# A nanobody against a bacterial transcriptional repressor

The surface this nanobody covers on its target, a bacterial transcriptional repressor, is largely helical, with strands and loops alongside. It mixes hydrophobic side chains with charged and polar ones.

Target sequence: MQRDTKQRGTILKVLKIADRPLSIEEILVTTRKIIPGIGIATVYRAIKSYLQNKKITKVNLPGCQQRYEVTSLEHNHHFWCRMCDKVFKVPGCSGKLNFNSPEGFQTELHEITLKGLCSECSL

Starting nanobody: QVQLQESGGGLVQAGGSLRLSCAASGSSISTAISGWYRQAPGKQREFVAISLLRDTDYAGSVKGRFTISRDNAKNTVYLQMNSLEPEDTAVYYCNVFLNGEDYWGQGTQVTVSA

Predicted complex (target, then binder):
């Protein structure tokens, strides 16, 4: 129990330091660099708990494996690198985008997904 | 969403074997966390086995006797149970964690007679 609490805290730190959405595999691999013996069940329980208490948020991108990131009050978009398969944060709207909503409709949310090559994969 | 259908339970003598299957529909589970849990009468549901990609983990009481595996082409998770003991008697549940959501099967009864 106490060991699980410390391991769960490390998983959250991993997500905070990454500062981008991670897949479950990325979370497991990165956390094992700090806690080599951490198991799948611990990662699963941590992700479920942090989703339930809203400390992390799901990131769903079309055609992309599920990712998780630390919950942010800021509106952010995402970039998916097709070569390394990593997902990165892109700061959200600065007020530059216009959308033609149907007359009388109230748009409450928009999502923008960028796909291409990250700086490392662009070399 | 994901729907799970367990099969392969039944009555078996101690020392025997069973193979449970959990067929998933609705979405691919190839990148999901998949697992098996069991609940004996009057007890809380307990962890048995879990898998993510090529990694697996087991409860101490079943390690060496049970093997979780997956066939991504059939979208199916398996639990091979060998050297069964009466204390393995329980309803076995398949679990899939995908897109931040848990999905559960309805369970399959395994009964091990002395």
């Amino acid at each position: 129990m106490q060991r699980d609490t410390k391991q769960r805290g490390t998983i959250l730190k991993v997500l905070k330091i990454a500062d981008r959405p991670l897949s479950i595999e990325e979370i497991l691999v990165t956390t094992r660099k700090i806690i080599p013996g951490i198991g799948i069940a611990t990662v699963y329980r941590a992700i479920k708990s942090y989703l339930q208490n809203k400390k992390i948020t799901k990131v769903n991108l079309p055609g992309c494996q599920q990712r998780y990131e630390v919950t942010s009050l800021e509106h952010n978009h995402h970039f998916w690198c097709r070569m390394c398969d990593k997902v990165f944060k892109v700061p959200g709207c600065s007020g530059k985008l216009n959308f033609n909503s149907p007359e009388g409709f109230q748009t409450e949310l928009h999502e923008i997904t960028l796909k291409g090559l990250c700086s490392e994969c662009s070399l | 969403q994901v729907q799970l259908q367990e099969s392969g339970g039944g009555l078996v003598q101690a020392g025997g074997s069973l193979r449970l299957s959990c067929a998933a529909s609705g979405s691919s589970i190839s990148t999901a966390i998949s697992g098996w849990y069991r609940q004996a009468p009057g007890k809380q549901r307990e962890f048995v086995a879990i898998s993510l990609l090529r990694d697996t983990d087991y409860a101490g009481s079943v390690k060496g006797r049970f093997t979780i595996s997956r066939d991504n082409a059939k979208n199916t998770v398996y639990l091979q149970m060998n050297s069964l003991e009466p204390e393995d008697t329980a309803v076995y549940y398949c679990n899939v964690f995908l897109n931040g959501e848990d999905y559960w099967g309805q369970g399959t009864q395994v009964t091990v007679s002395a």

Residues are numbered sequentially along each chain, not by an antibody scheme. All structures and outcomes here are computed predictions, and real binding may differ.

The nanobody's CDR1 and CDR2 loops lie against target I24, I40 and their neighbors, while CDR3 reaches toward target K48, K58 and Y68. Each design makes one or two swaps in the current lead, the best nanobody so far, and is compared with it.

## Design 1: D55G

If the binder undergoes D55G, its complex with the target is predicted to form far less readily. In CDR2, D55 makes a salt bridge with target R32 and rests against target I40. Glycine offers neither the charge nor the contact surface, which may be why no reliable pose emerges. The starting nanobody remains the current lead.

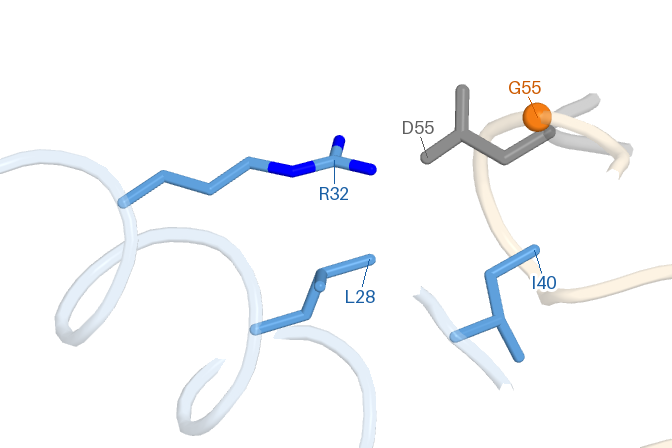
D55G laid onto the earlier design's pose near target L28, R32 and I40, with the old side chain gray, the new one orange and target residues blue. These views use one predicted model apiece and draw its polar contacts as dashes; a bond that most other predictions lack is treated as absent in the text.

## Design 2: L53N and T56S

With L53N and T56S in CDR2, binding would probably be improved. Binder L53 lies against target E25, whereas N53 hydrogen-bonds to it, a plausible advantage beside a carboxylate. Position 56 only grazes target I40 before and after, and binder D57 gains contact with that isoleucine. The swaps share the credit, and this design becomes the current lead.

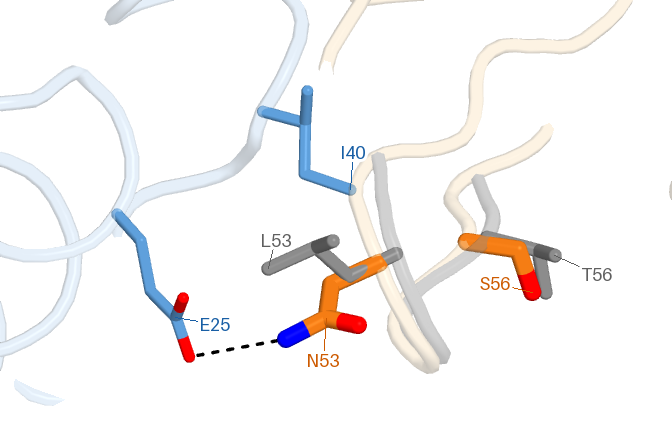
L53N and T56S with target E25 and I40.

## Design 3: D57L

D57L appears highly detrimental to predicted binding. In CDR2, D57 touches target I40 and hydrogen-bonds to its backbone. Leucine is of similar size but its side chain cannot accept a hydrogen bond, a likely reason the model finds no dependable placement. The swap is dropped.

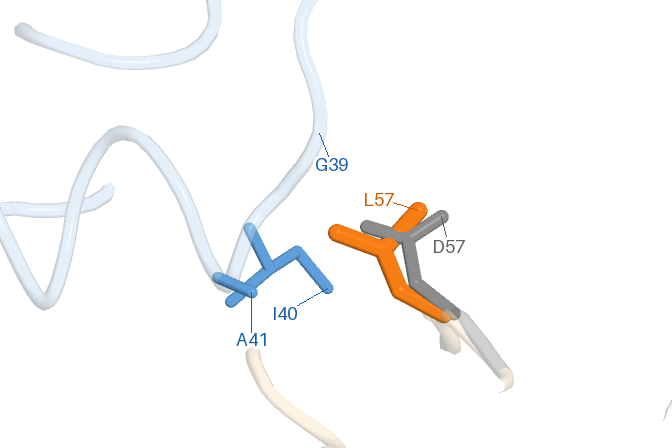
D57L overlaid on the earlier pose, with target G39, I40 and A41.

## Design 4: G100L

If the binder undergoes G100L, the complex is expected to form much less readily. The backbone of G100, in CDR3, hydrogen-bonds to target Y68, and the variant has no convincing pose. A side chain here may crowd the target or disfavor a loop shape that glycine allows. Glycine stays.

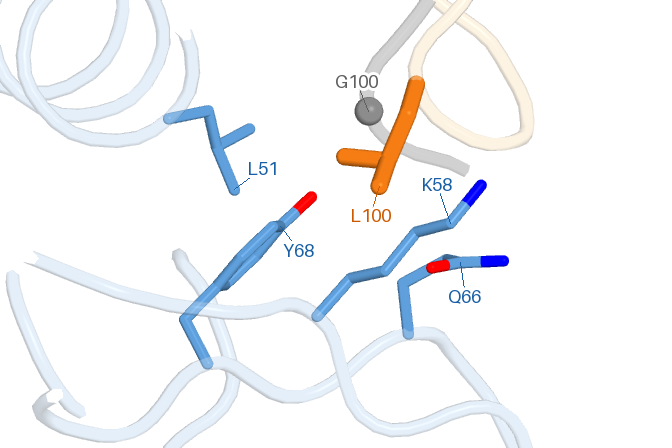
G100L with target L51, K58, Q66 and Y68.

## Design 5: L52R and G100L

With L52R and G100L, binding would probably be severely compromised. In CDR2, L52 sits against target I24 and I40, an unpromising setting for arginine's charge. However, G100L already costs the binder a reliable pose by itself, so the same result here says little about arginine. Neither swap is kept.

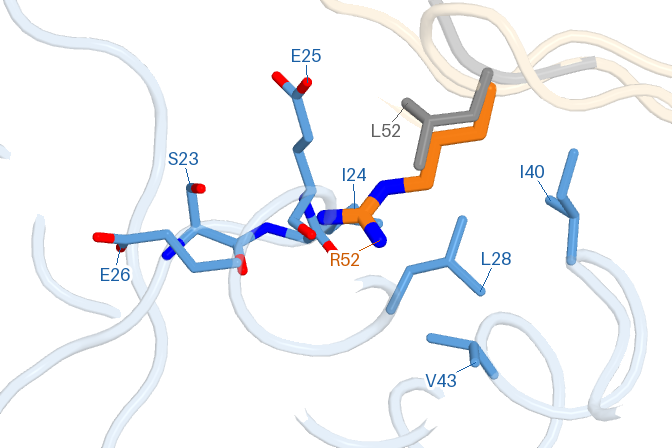
L52R on the earlier pose, with target I24, E25, L28 and I40.

## Design 6: N53Y and S56L

Together, N53Y and S56L appear very harmful to predicted binding. Binder N53 hydrogen-bonds to target E25 and S56 brushes target I40, but the variant cannot be placed with confidence. Both swaps add bulk that CDR2 may be unable to accommodate, though their effects cannot be separated. The current lead stands.

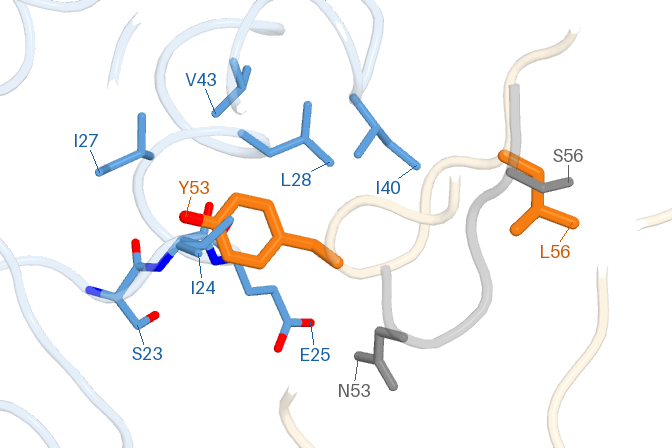
N53Y and S56L on the earlier pose, with target I24, E25, L28 and I40.

## Design 7: L52F and D55W

If the binder undergoes L52F and D55W, the complex is predicted to form far less readily. Large aromatic rings replace the leucine against target I24 and I40 and the aspartate paired with target R32, and no credible pose results. Losing that salt bridge would fit design 1, but this pair alone cannot assign blame. The design is set aside.

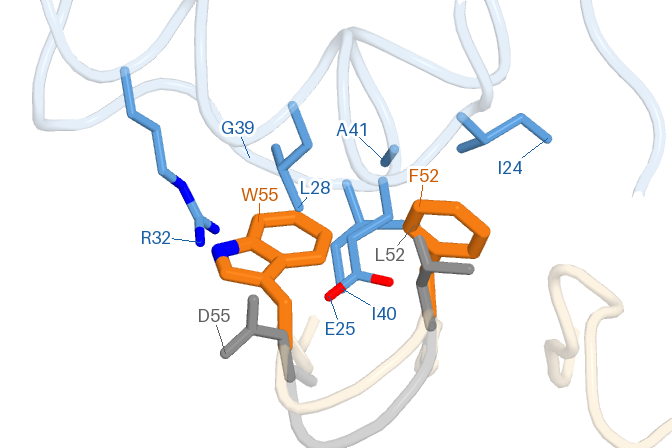
L52F and D55W on the earlier pose, with target I24, L28, R32 and I40.

## Design 8: L52F

With L52F alone, binding would probably be improved. Phenylalanine keeps leucine's contacts with target I24 and I40 and also reaches target E25, suggesting that the ring covers this patch more fully.

The neighbors adjust. Binder D57 gains contact with target A41 and a hydrogen bond to its backbone. Binder I50 and D57 no longer pack against target I40, and binder N99 loses a backbone hydrogen bond to target K58. This design becomes the current lead, and it points to D55W as the trouble in design 7.

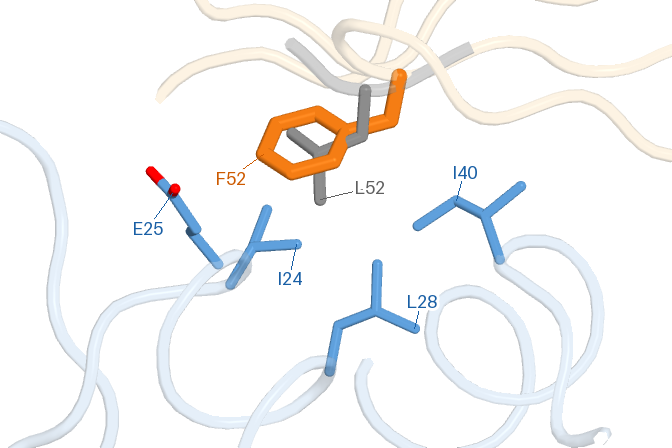
L52F with target I24, E25, L28 and I40.

## Design 9: F52L and G100Y

F52L with G100Y appears strongly detrimental to predicted binding. The first swap gives up the ring against target I24, E25 and I40, and the second alters the glycine bonded to target Y68. No trustworthy pose remains. Since leucine at 52 supports a pose in the previous lead, tyrosine at 100 is the likelier cause, echoing G100L. Both swaps are discarded.

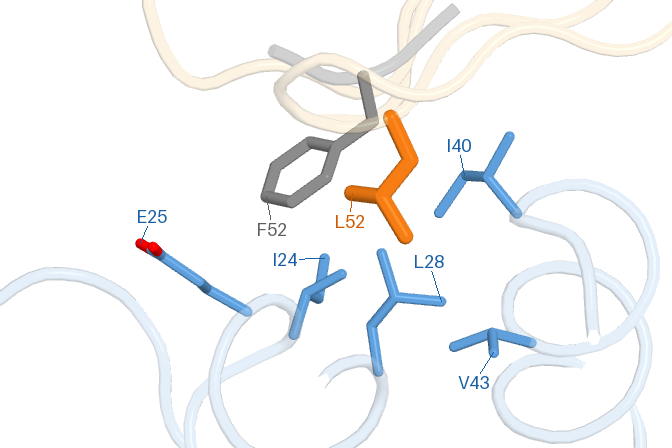
F52L on the earlier pose, with target I24, E25, L28 and I40.

## Design 10: S56T

If the binder undergoes S56T, the complex is expected to form about as readily. Threonine, like serine, only skims target I40, and binder D57 regains its packing there without evident benefit. The result hints that L53N mattered more in design 2, although position 52 has since changed. The current lead keeps serine.

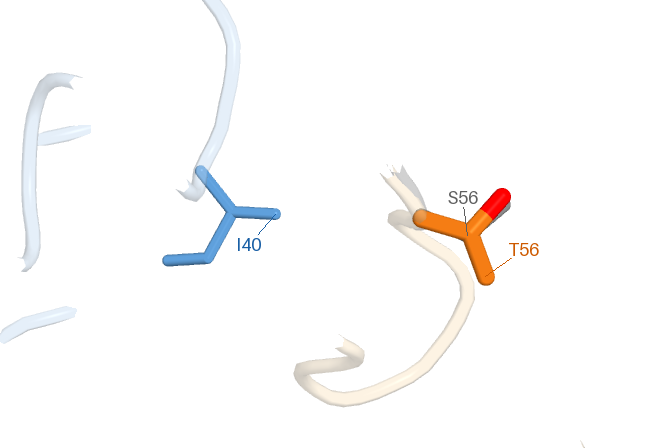
S56T with target I40.

## Design 11: F52I

With F52I, binding would probably be badly compromised. Binder F52 spans target I24, E25 and I40, whereas isoleucine yields no reliable pose. Leucine is tolerated here, so hydrophobicity and size alone cannot explain this. Isoleucine's branch close to the backbone may fit poorly or shorten its reach. Phenylalanine is retained.

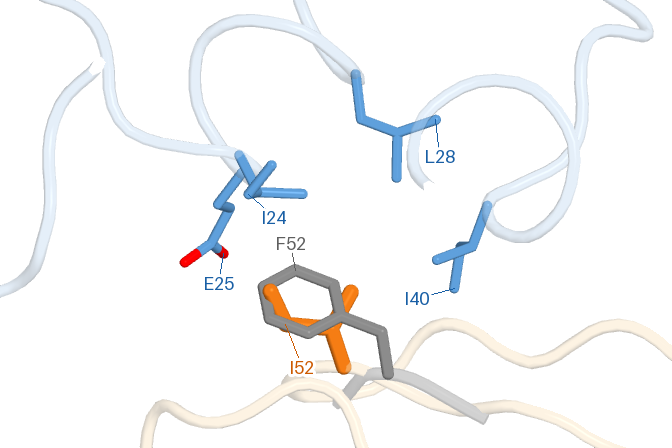
F52I with target I24, E25, L28 and I40.

## Design 12: S56E and D102G

S56E with D102G appears very damaging to predicted binding. Binder S56 makes little contact, but D102 in CDR3 hydrogen-bonds to target Y44 and lies against target K48 in a salt bridge. Removing that side chain could explain the lack of a dependable pose, though the new glutamate may contribute. Neither swap carries forward.

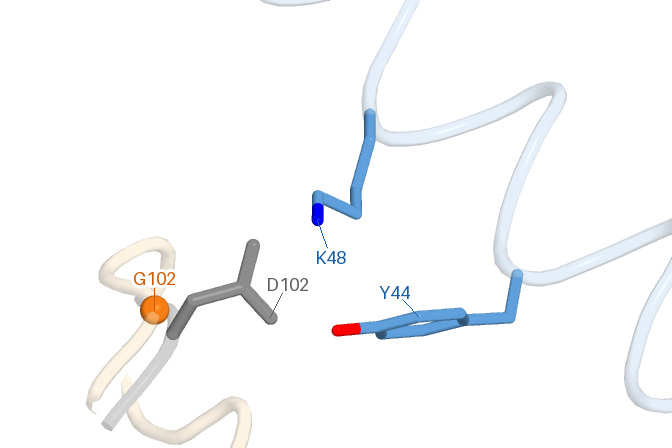
D102G with target Y44 and K48.

## Design 13: T31Y

If the binder undergoes T31Y, the complex is predicted to form about as readily. This CDR1 position touches target Q65 with either residue. The larger ring finds no additional partner, which suggests a peripheral site with room to spare. The current lead keeps threonine.

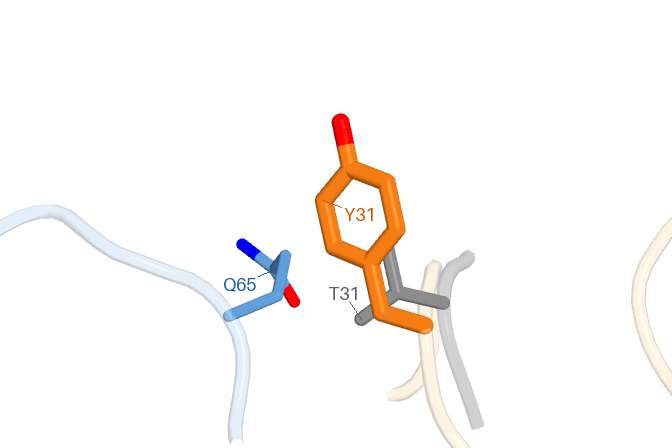
T31Y with target Q65.

## Design 14: D57H

With D57H, binding would probably be greatly compromised. Binder D57 now nestles against target G39 and A41 and hydrogen-bonds to the backbone of target I40 and A41. Histidine can form hydrogen bonds too, but its ring probably cannot mimic a compact carboxylate, and the model settles on no clear pose. Aspartate stays.

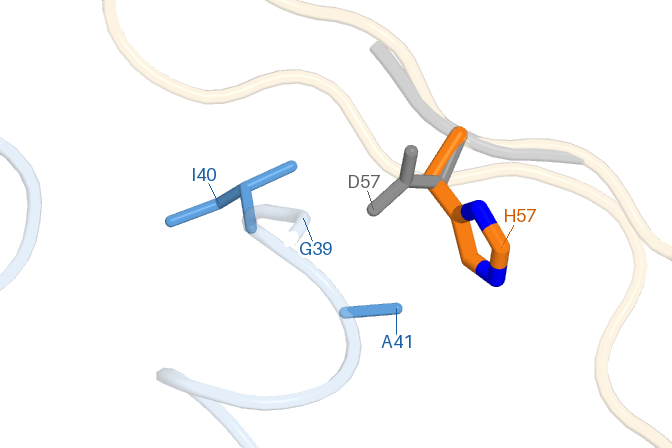
D57H on the earlier pose, with target G39, I40 and A41.

## Design 15: D102Q

D102Q appears highly detrimental to predicted binding. Glutamine could in principle hydrogen-bond to target Y44 as D102 does, but it is longer and cannot make the salt bridge with target K48. The absence of a convincing pose suggests that polarity alone is insufficient. The swap is rejected.

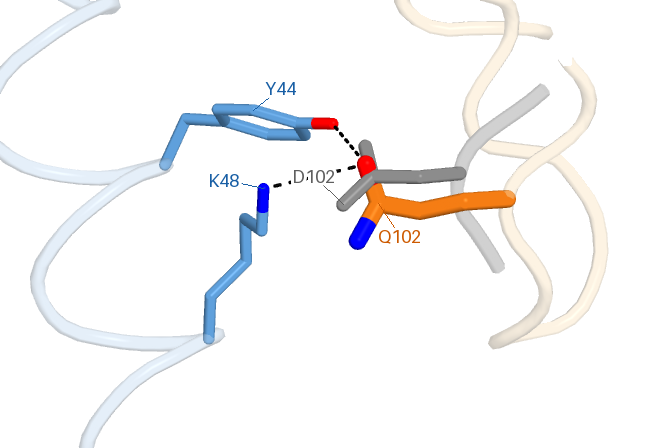
D102Q with target Y44 and K48.

## Design 16: S56R

If the binder undergoes S56R, the complex is expected to form much less readily. Serine's faint contact with target I40 does not explain why the variant has no reliable pose. A long, charged side chain may disturb CDR2 between binder D55 and D57, consistent with only serine and threonine faring well here. The current lead is unchanged.

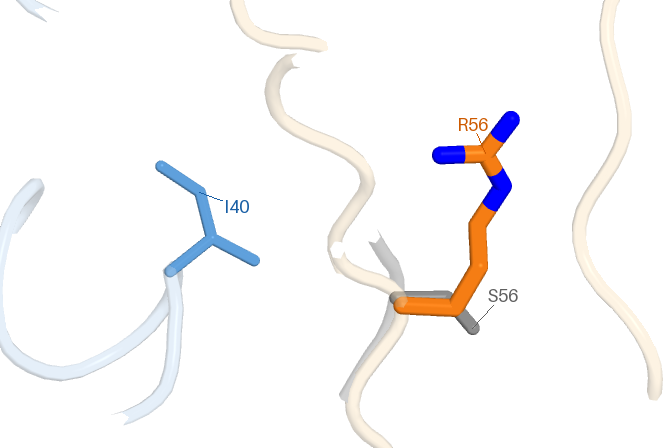
S56R on the earlier pose, with target I40.

## Design 17: D57Y

With D57Y, binding would probably be severely compromised. A bulky ring replaces the carboxylate bonded to the backbone of target I40 and A41, leaving no credible pose. With leucine and histidine faring as poorly, this site seems to need aspartate's particular shape and charge. Tyrosine is not adopted.

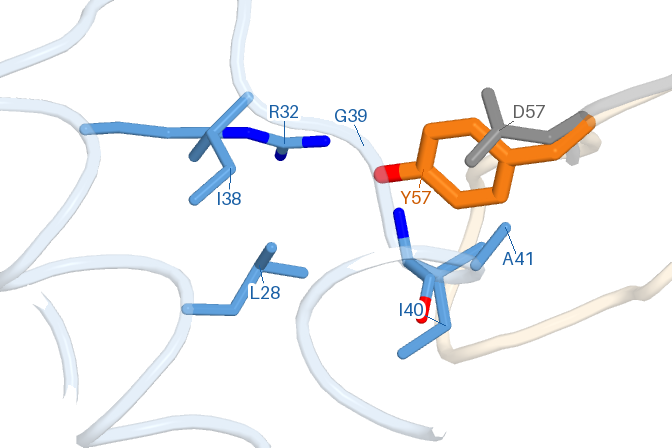
D57Y on the earlier pose, with target R32, G39, I40 and A41.

## Design 18: D55G and E101D

D55G with E101D appears strongly detrimental to predicted binding. Glycine removes the salt bridge to target R32, while aspartate shortens the CDR3 side chain that pairs with target K58. The variant cannot be placed reliably, but that is also true of D55G alone, so E101D cannot be judged. Neither swap is kept.

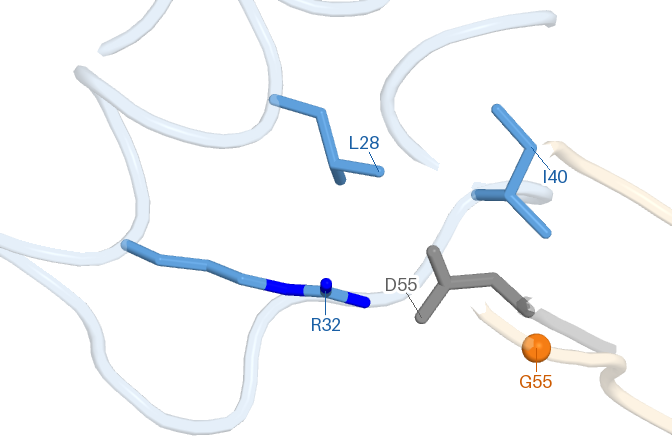
D55G on the earlier pose, with target L28, R32 and I40.

## The resulting nanobody

The best overall is design 8, carrying L52F, L53N and T56S, all in CDR2. It is predicted to bind far better than the starting nanobody, with moderate confidence in the modelled interface.

Final sequence: QVQLQESGGGLVQAGGSLRLSCAASGSSISTAISGWYRQAPGKQREFVAISFNRDSDYAGSVKGRFTISRDNAKNTVYLQMNSLEPEDTAVYYCNVFLNGEDYWGQGTQVTVSA

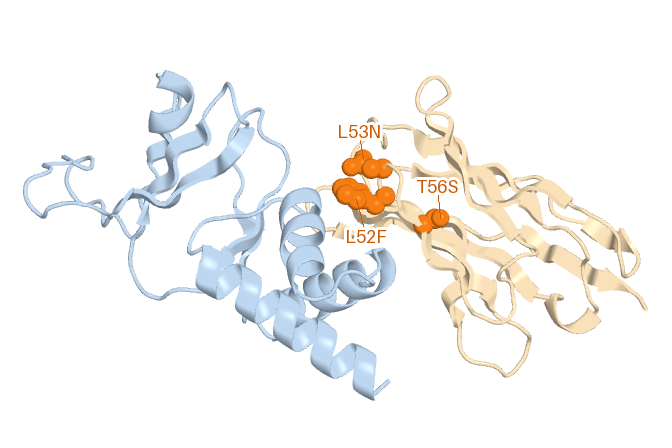
The final complex, with the target pale blue, the binder pale orange and side chains that differ from the start as orange spheres.

## What this target wants from a binder

The predictions favor hydrophobic cover for target I24, I40 and Y44, supplied by binder I33, I50, F52 and F97. Of these, only position 52 is varied, and it prefers phenylalanine to leucine and disfavors isoleucine.

Around this center they favor acidic side chains on the binder: D55 for target R32, D57 for the backbone of target I40 and A41, and D102 for target Y44 and K48. Binder E101 pairs with target K58, but is never tested alone.

Binder position 100 is best left as glycine, and 56 as serine or threonine. Asparagine at 53 belongs to a favorable pair of swaps, although its hydrogen bond to target E25 is not seen in the final model. Position 31 accepts threonine or tyrosine. Above all, the predictions argue against replacing the three aspartates or adding bulk at 56 and 100.